# Reading side-chain changes in a nanobody against a metal-dependent transcriptional regulator

The target is a metal-dependent transcriptional regulator from Eubacterium, possibly a single domain of it: MSNYSAGENYLKAILILHQRLDKVRKTDIADFLGYTKASVSYMIKLLEESDLVSVKSNNVCLTQTGLKRALNIYERYLRIRDFLVYFLGISTQTAERDACRLEHVLSVETFEALKMKEMTA

The starting binder is a nanobody (VHH): QGQLVESGGGLVQPGGSLRLSCADAGDFSDDYIYAWYRQAPGKERELVARILSSGSTYYADFVKGRFTISRDNAKSTLYLQMNSLKPEDTAMYYCARKNLVNPEERYWGQGTRVTVSA

Structure prediction before any mutation:
Amino acid sequence: MSNYSAGENYLKAILILHQRLDKVRKTDIADFLGYTKASVSYMIKLLEESDLVSVKSNNVCLTQTGLKRALNIYERYLRIRDFLVYFLGISTQTAERDACRLEHVLSVETFEALKMKEMTA
Amino acid sequence: QGQLVESGGGLVQPGGSLRLSCADAGDFSDDYIYAWYRQAPGKERELVARILSSGSTYYADFVKGRFTISRDNAKSTLYLQMNSLKPEDTAMYYCARKNLVNPEERYWGQGTRVTVSA
């Protein structure tokens, strides 16, 4: 998986965690993604340098740019997951795992075709 | 700024329906997540439902199938349609807004009371 894909997984995780928690710490992200604290700390630093994340009082927050990116990624993820579950009958756990991978590799053409199938069913 | 006003609560019989409204004095923003929480006497406040700017929703297990959260961006208003109400749904219902860019900014409405009794 490319560095671009890894960074997008972090932005999505941060968005999801802020829907559940008042503060999102690096340890929360590590637990959610199943990564080491060192790996998380390194990636958060890269995301800060790219102006996608801001850390305030140990709370990992999205910048305005990061939030726009995270919302787009999350919407793509959800549409793919729902297609796998609803149209293909894939278990939720498998669909979540597969959607997470597919969201980074699908072409715009393929994703738009998938959306059209969801609309016509 | 940051004012949320709930309405629509009241007394209803079991099996009945209510529609809660929450007007946000400001315009809705992509930065905000909106939610309904409830608090029964002697219990902690609990999430009922939430909605993202994309329209993506989440419901607590106890309310799936009976309640529907929605938003009207033109009116800056959040709704909770509650059907098949049970006595266990009796609580104060609160509208909440959280700024996803500044997550420590969280605002609560004053609450609207829902009472479900025979």

Residues are numbered sequentially along each chain, not by an antibody scheme. The site is mostly helical. One patch of the target runs from helix residues H18 and Q19 into a loop bearing L21 and D22. Another runs from C61 on a strand, through T63, into a helical stretch presenting Q64, L67, L71 and Y74. All three binding loops of the nanobody, CDR1, CDR2 and CDR3, take part.

Every structure and binding outcome here is computed, not measured. Each design is built on and compared with the reference, the best binder so far, which at first is the starting sequence.

## 1. R106H

Binder R106, in CDR3, forms a salt bridge with target D22. With histidine in its place, the predicted interaction is essentially unaffected.

H106 only grazes target D22. Histidine is shorter and mostly uncharged, so the result suggests that this salt bridge contributes little on its own. The reference keeps R106.

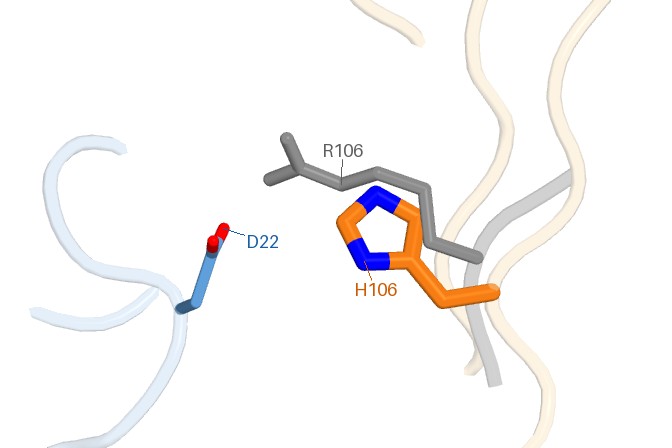
R106H beside target D22, with the old side chain in gray, the new one in orange and the target in blue. Dashes in these pictures mark polar contacts in a single prediction; the text follows the consensus of the predictions, so the two can differ.

## 2. D30I + V101F

Binder D30, in CDR1, brushes target L67 and L71, while V101, in CDR3, rests against target T63 and Q64. The binder with both mutations is predicted to underperform the reference by a wide margin.

No reliable pose emerges, so there are no new contacts to read. Phenylalanine may be too bulky for the valine's place, but the two mutations cannot be separated here. Neither is kept.

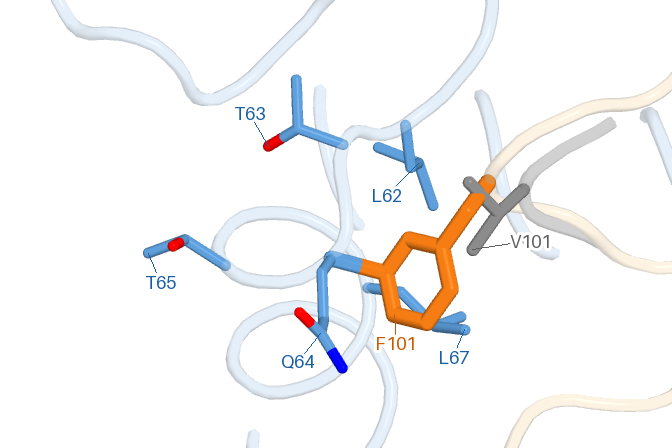
V101F with target L62, T63, Q64, T65 and L67.

## 3. D30T

Binder D30, at the fringe of target L67 and L71, becomes the uncharged threonine. Predicted binding holds steady against the reference.

T30 is just as marginal a contact. Elsewhere, binder Y37 gains a hydrogen bond and binder R50 a salt bridge, both to target D22, without an evident benefit. The aspartate seems dispensable, but the reference stays as it is.

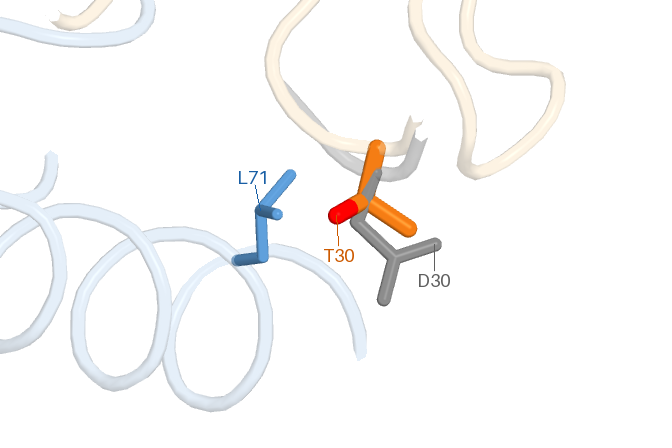
D30T near target L71.

## 4. D30T + L100Y

The same fringe mutation is now paired with one at binder L100, a CDR3 residue lying against target H18 and L67. The computed verdict is that binding worsens sharply.

The variant cannot be placed on the target with confidence. Since D30T alone is neutral, L100Y is the likely cause: a long, rigid ring with a polar tip may not fit the space that leucine fills. The pair is discarded.

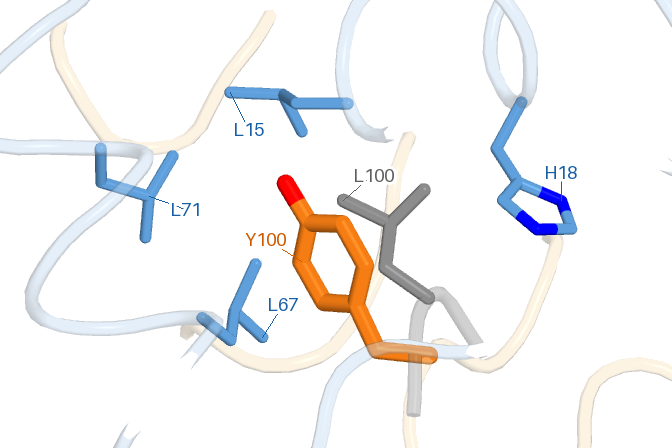
L100Y laid onto the earlier design's pose, with target L15, H18, L67 and L71.

## 5. D31N + S54V

Binder D31, in CDR1, hydrogen-bonds to target Q64, and S54, in CDR2, just reaches target E75. With these mutations, the complex is predicted to form more readily.

N31 keeps the hydrogen bond and also leans on target L67. V54 meets target L71, and binder S56 gains a hydrogen bond to target Y74. Removing a charge and adding a nonpolar side chain could both suit this leucine-rich surface, so neither mutation earns sole credit. This design becomes the reference.

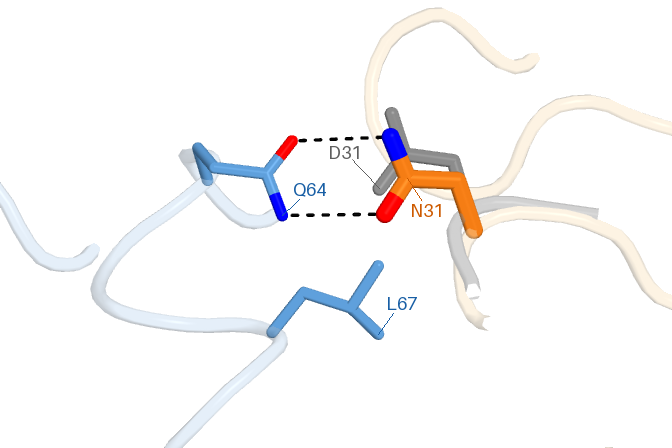
D31N with target Q64 and L67.

## 6. I33K

Binder I33, in CDR1, sits against target Q19. Consider lysine here: relative to the reference, predicted affinity is neither raised nor lowered.

K33 hydrogen-bonds to the backbone of target H18 and L21 and forms a salt bridge with target D22. Binder R50, S56 and K98 gain polar contacts too. The cost of stripping water from charged groups may cancel what these bonds provide. The mutation is not kept.

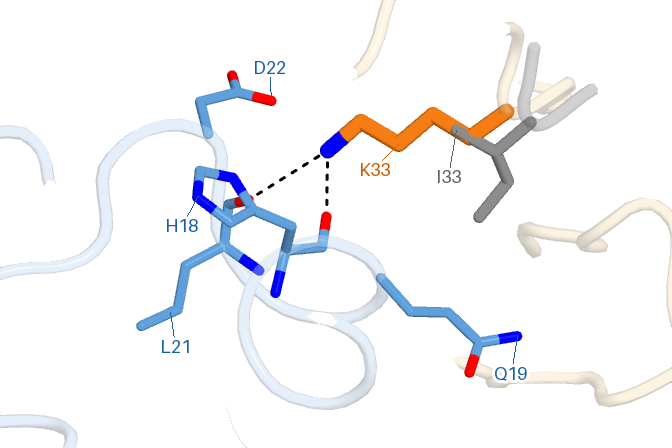
I33K with target H18, Q19, L21 and D22.

## 7. I33L

Binder I33, still against target Q19, is exchanged for its isomer leucine. The modelled interaction with the target benefits.

L33 touches the same glutamine, so the contacts do not explain the gain. Moving the branch point away from the backbone may allow a more comfortable fit. I33L joins the reference.

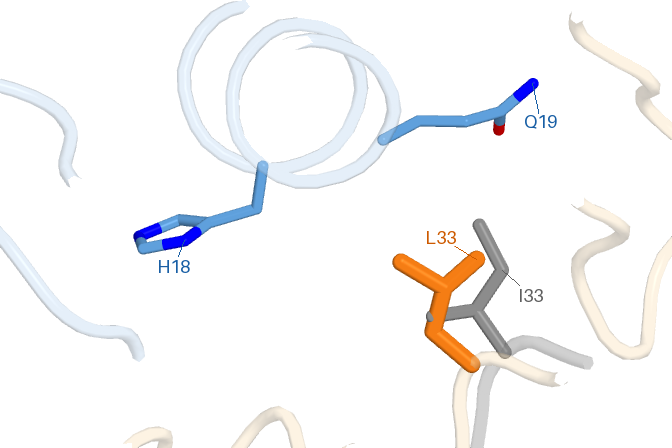
I33L with target H18 and Q19.

## 8. V54Y

In the current reference, binder V54 nestles against target L71, E75 and L78. The binder with tyrosine here is predicted to fall far short of the reference.

Y54 still contacts target L71 and E75 but no longer L78. The large ring probably cannot settle onto this helix face as compact valine does. V54 stays.

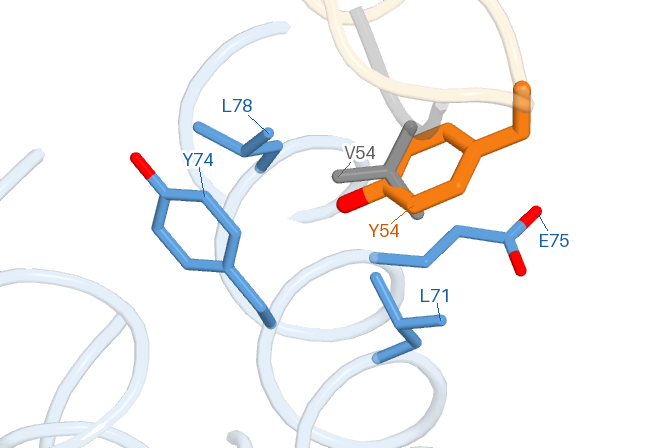
V54Y with target L71, Y74, E75 and L78.

## 9. P103M

Binder P103, in CDR3, lies against C61 on the target's strand. With methionine, predicted binding deteriorates relative to the reference.

M103 reaches target H18 as well as C61, but binder Y58 loses its contact with target Q19. Proline restricts the backbone and may hold CDR3 in a useful shape that flexible methionine does not maintain. P103 is retained.

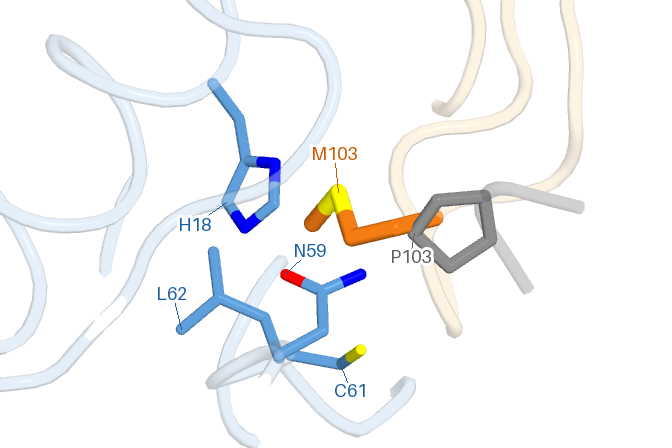
P103M with target H18, N59, C61 and L62.

## 10. L33I + E104D

Binder L33, against target Q19, returns to isoleucine, while E104, a CDR3 residue with no lasting target contact, shortens to aspartate. The computed verdict is that binding is steady.

I33 contacts target Q19, and D104 remains unengaged. Design 7 would suggest a loss from this reversal, so either leucine's advantage is modest or E104D offsets it indirectly. The contacts do not settle which, and the reference is unchanged.

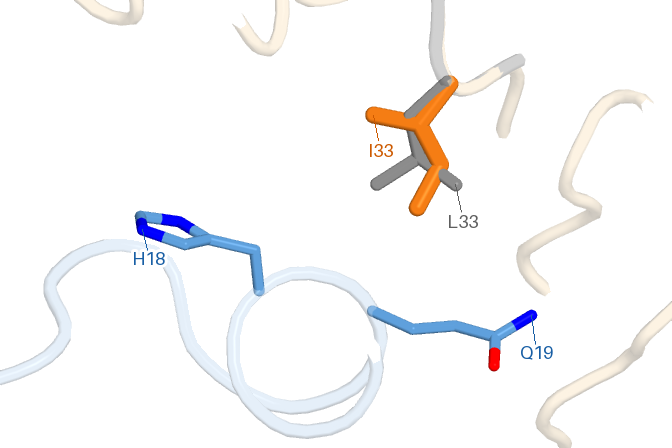
L33I with target H18 and Q19.

## 11. V54S

Binder V54, which contacts target L71, E75 and L78, reverts to the starting serine. The complex is predicted to form less readily.

S54 only skims target E75, and a contact gained between binder L100 and target H18 does not compensate. This isolates one mutation from design 5 and indicates that valine contributes in its own right, probably by covering the target's leucines. V54 is kept.

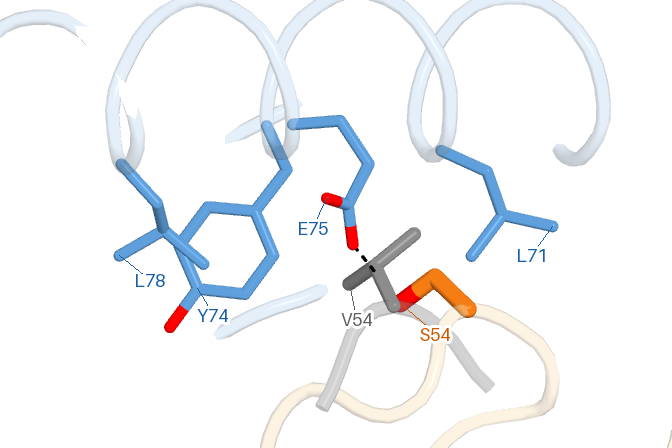
V54S with target L71, Y74, E75 and L78.

## 12. S56L

Binder S56, in CDR2, hydrogen-bonds to target Q19 and Y74 and sits against that tyrosine. With leucine here, predicted affinity is lowered.

L56 touches target Y74 and L78, but its side chain cannot hydrogen-bond. Binder Y58 loses target Q19 and R20, while binder R50 loses its salt bridge to target D22 and lies near the like-charged target R20. The larger residue appears to disturb a wider polar network, and it is not kept.

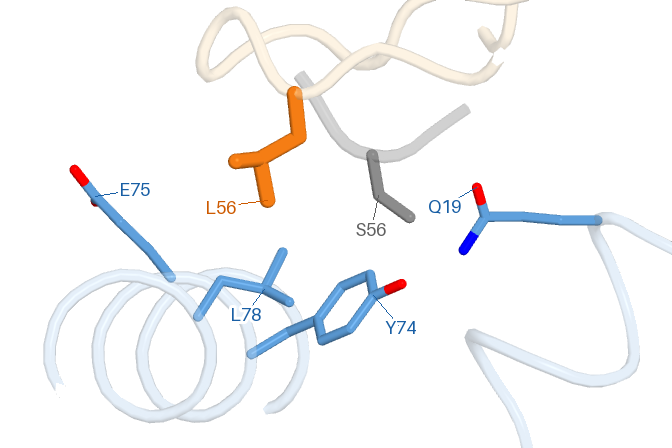
S56L with target Q19, Y74, E75 and L78.

## 13. K98R

Binder K98, in CDR3, hydrogen-bonds to the backbone of target H18 and L21. With arginine, the predicted interaction benefits.

R98 keeps both partners and adds the backbone of target D22. Its broad guanidinium group can donate hydrogen bonds in several directions, which plausibly suits the carbonyls exposed where a helix gives way to a loop. K98R enters the reference.

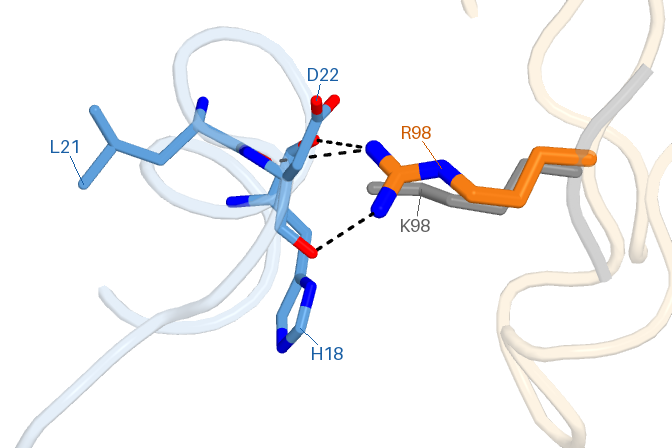
K98R with target H18, L21 and D22.

## 14. S29D

Binder S29, in CDR1, makes no consistent contact with the target. The binder with aspartate here is predicted to match the reference.

D29 is equally unengaged, so the added charge probably stays in solvent. The mutation is not carried forward.

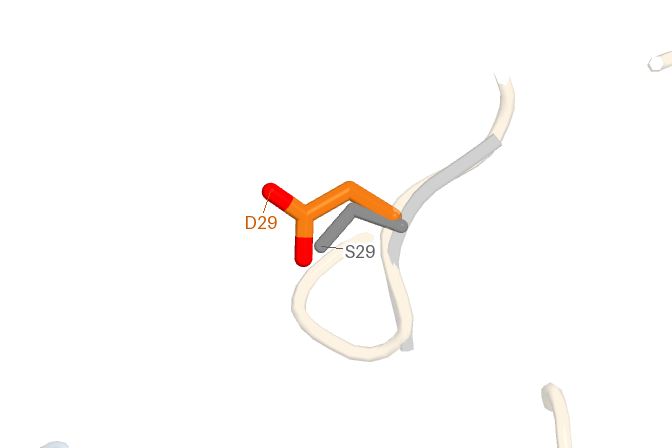
S29D, with no target residue close enough to be drawn.

## 15. S56L

Leucine is tried at binder position 56 again, now alongside R98. Here S56 hydrogen-bonds to target Q19 and Y74, rests on that tyrosine, and also bonds to Q19 through its backbone. Predicted binding deteriorates severely.

L56 keeps the backbone bond and touches target I16, Q19 and Y74, but the hydroxyl's bonds are gone. Binder L52 loses target Y74 and binder V54 loses target L78, although binder D30 gains target L71. The extra bulk may displace CDR2 from the helix. S56 stays.

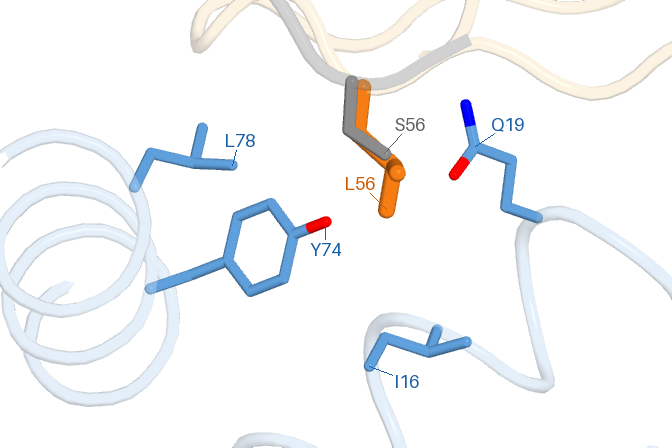
S56L with target I16, Q19, Y74 and L78.

## 16. S56F

Binder S56, bridging target Q19 and Y74, is replaced by phenylalanine. The computed verdict is that binding is much worse.

F56 lies against target E75, L78 and R79, with none of serine's hydrogen bonds. Binder V54 loses target L71, Y74 and L78. The ring seems to find its own contacts at its neighbour's expense, and it is discarded.

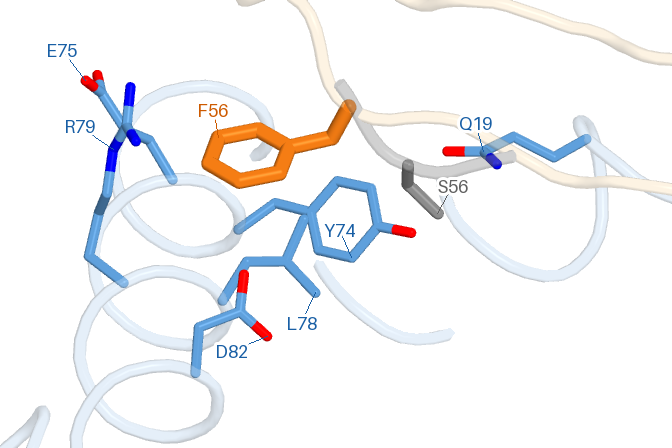
S56F with target Q19, Y74, E75, L78, R79 and D82.

## 17. V54A

Binder V54 now contacts target L71, Y74, E75 and L78. With alanine, the complex is predicted to form far less readily.

A54 retains only target E75, and binder S56 loses its backbone hydrogen bond to target Q19. A lone methyl group is probably too small to cover the patch, so being nonpolar is not enough. The reference keeps valine.

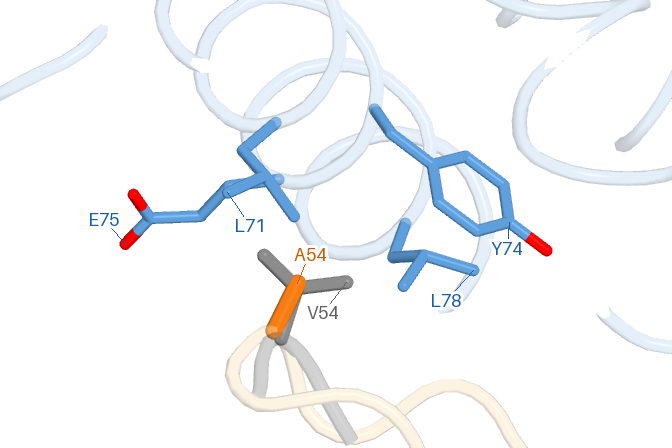
V54A with target L71, Y74, E75 and L78.

## The resulting binder

The best design overall is design 13, which carries D31N + I33L + S54V + K98R. It is predicted to bind far better than the start, with moderate confidence in the modelled interface.

Its sequence is: QGQLVESGGGLVQPGGSLRLSCADAGDFSDNYLYAWYRQAPGKERELVARILSVGSTYYADFVKGRFTISRDNAKSTLYLQMNSLKPEDTAMYYCARRNLVNPEERYWGQGTRVTVSA

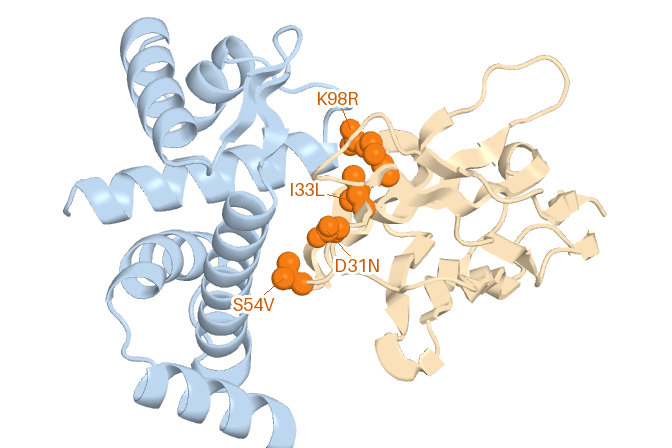
The whole final complex, with the target in pale blue, the binder in pale orange and the side chains that differ from the start as orange spheres.

## What this target wants from a binder

The predictions favor a closely fitted CDR2. Binder position 54 does best with a compact, branched, nonpolar side chain against target L71, Y74, E75 and L78: valine beats serine, alanine and tyrosine. At binder position 56, they favor a small hydroxyl linking target Q19 and Y74 over leucine or phenylalanine. Binder R50, L52 and Y58 surround target Q19, as does L33 from CDR1, although leucine's edge over isoleucine is less certain.

In CDR3, the predictions favor arginine at 98, bonding to the backbone of target H18, L21 and D22, and proline at 103, against target C61. Binder L100, V101 and N31 cover the region around target Q64 and L67, though N31 is never tested alone.

The predictions argue against bulky replacements at binder positions 54 and 56, against shrinking V54, and against replacing P103 with methionine. An aromatic ring is probably unfavorable at binder position 100 and possibly at 101. Adding or removing a salt bridge to target D22 makes little difference in these designs, which suggests that side-chain fit and well-placed hydrogen bonds matter more here than extra charge.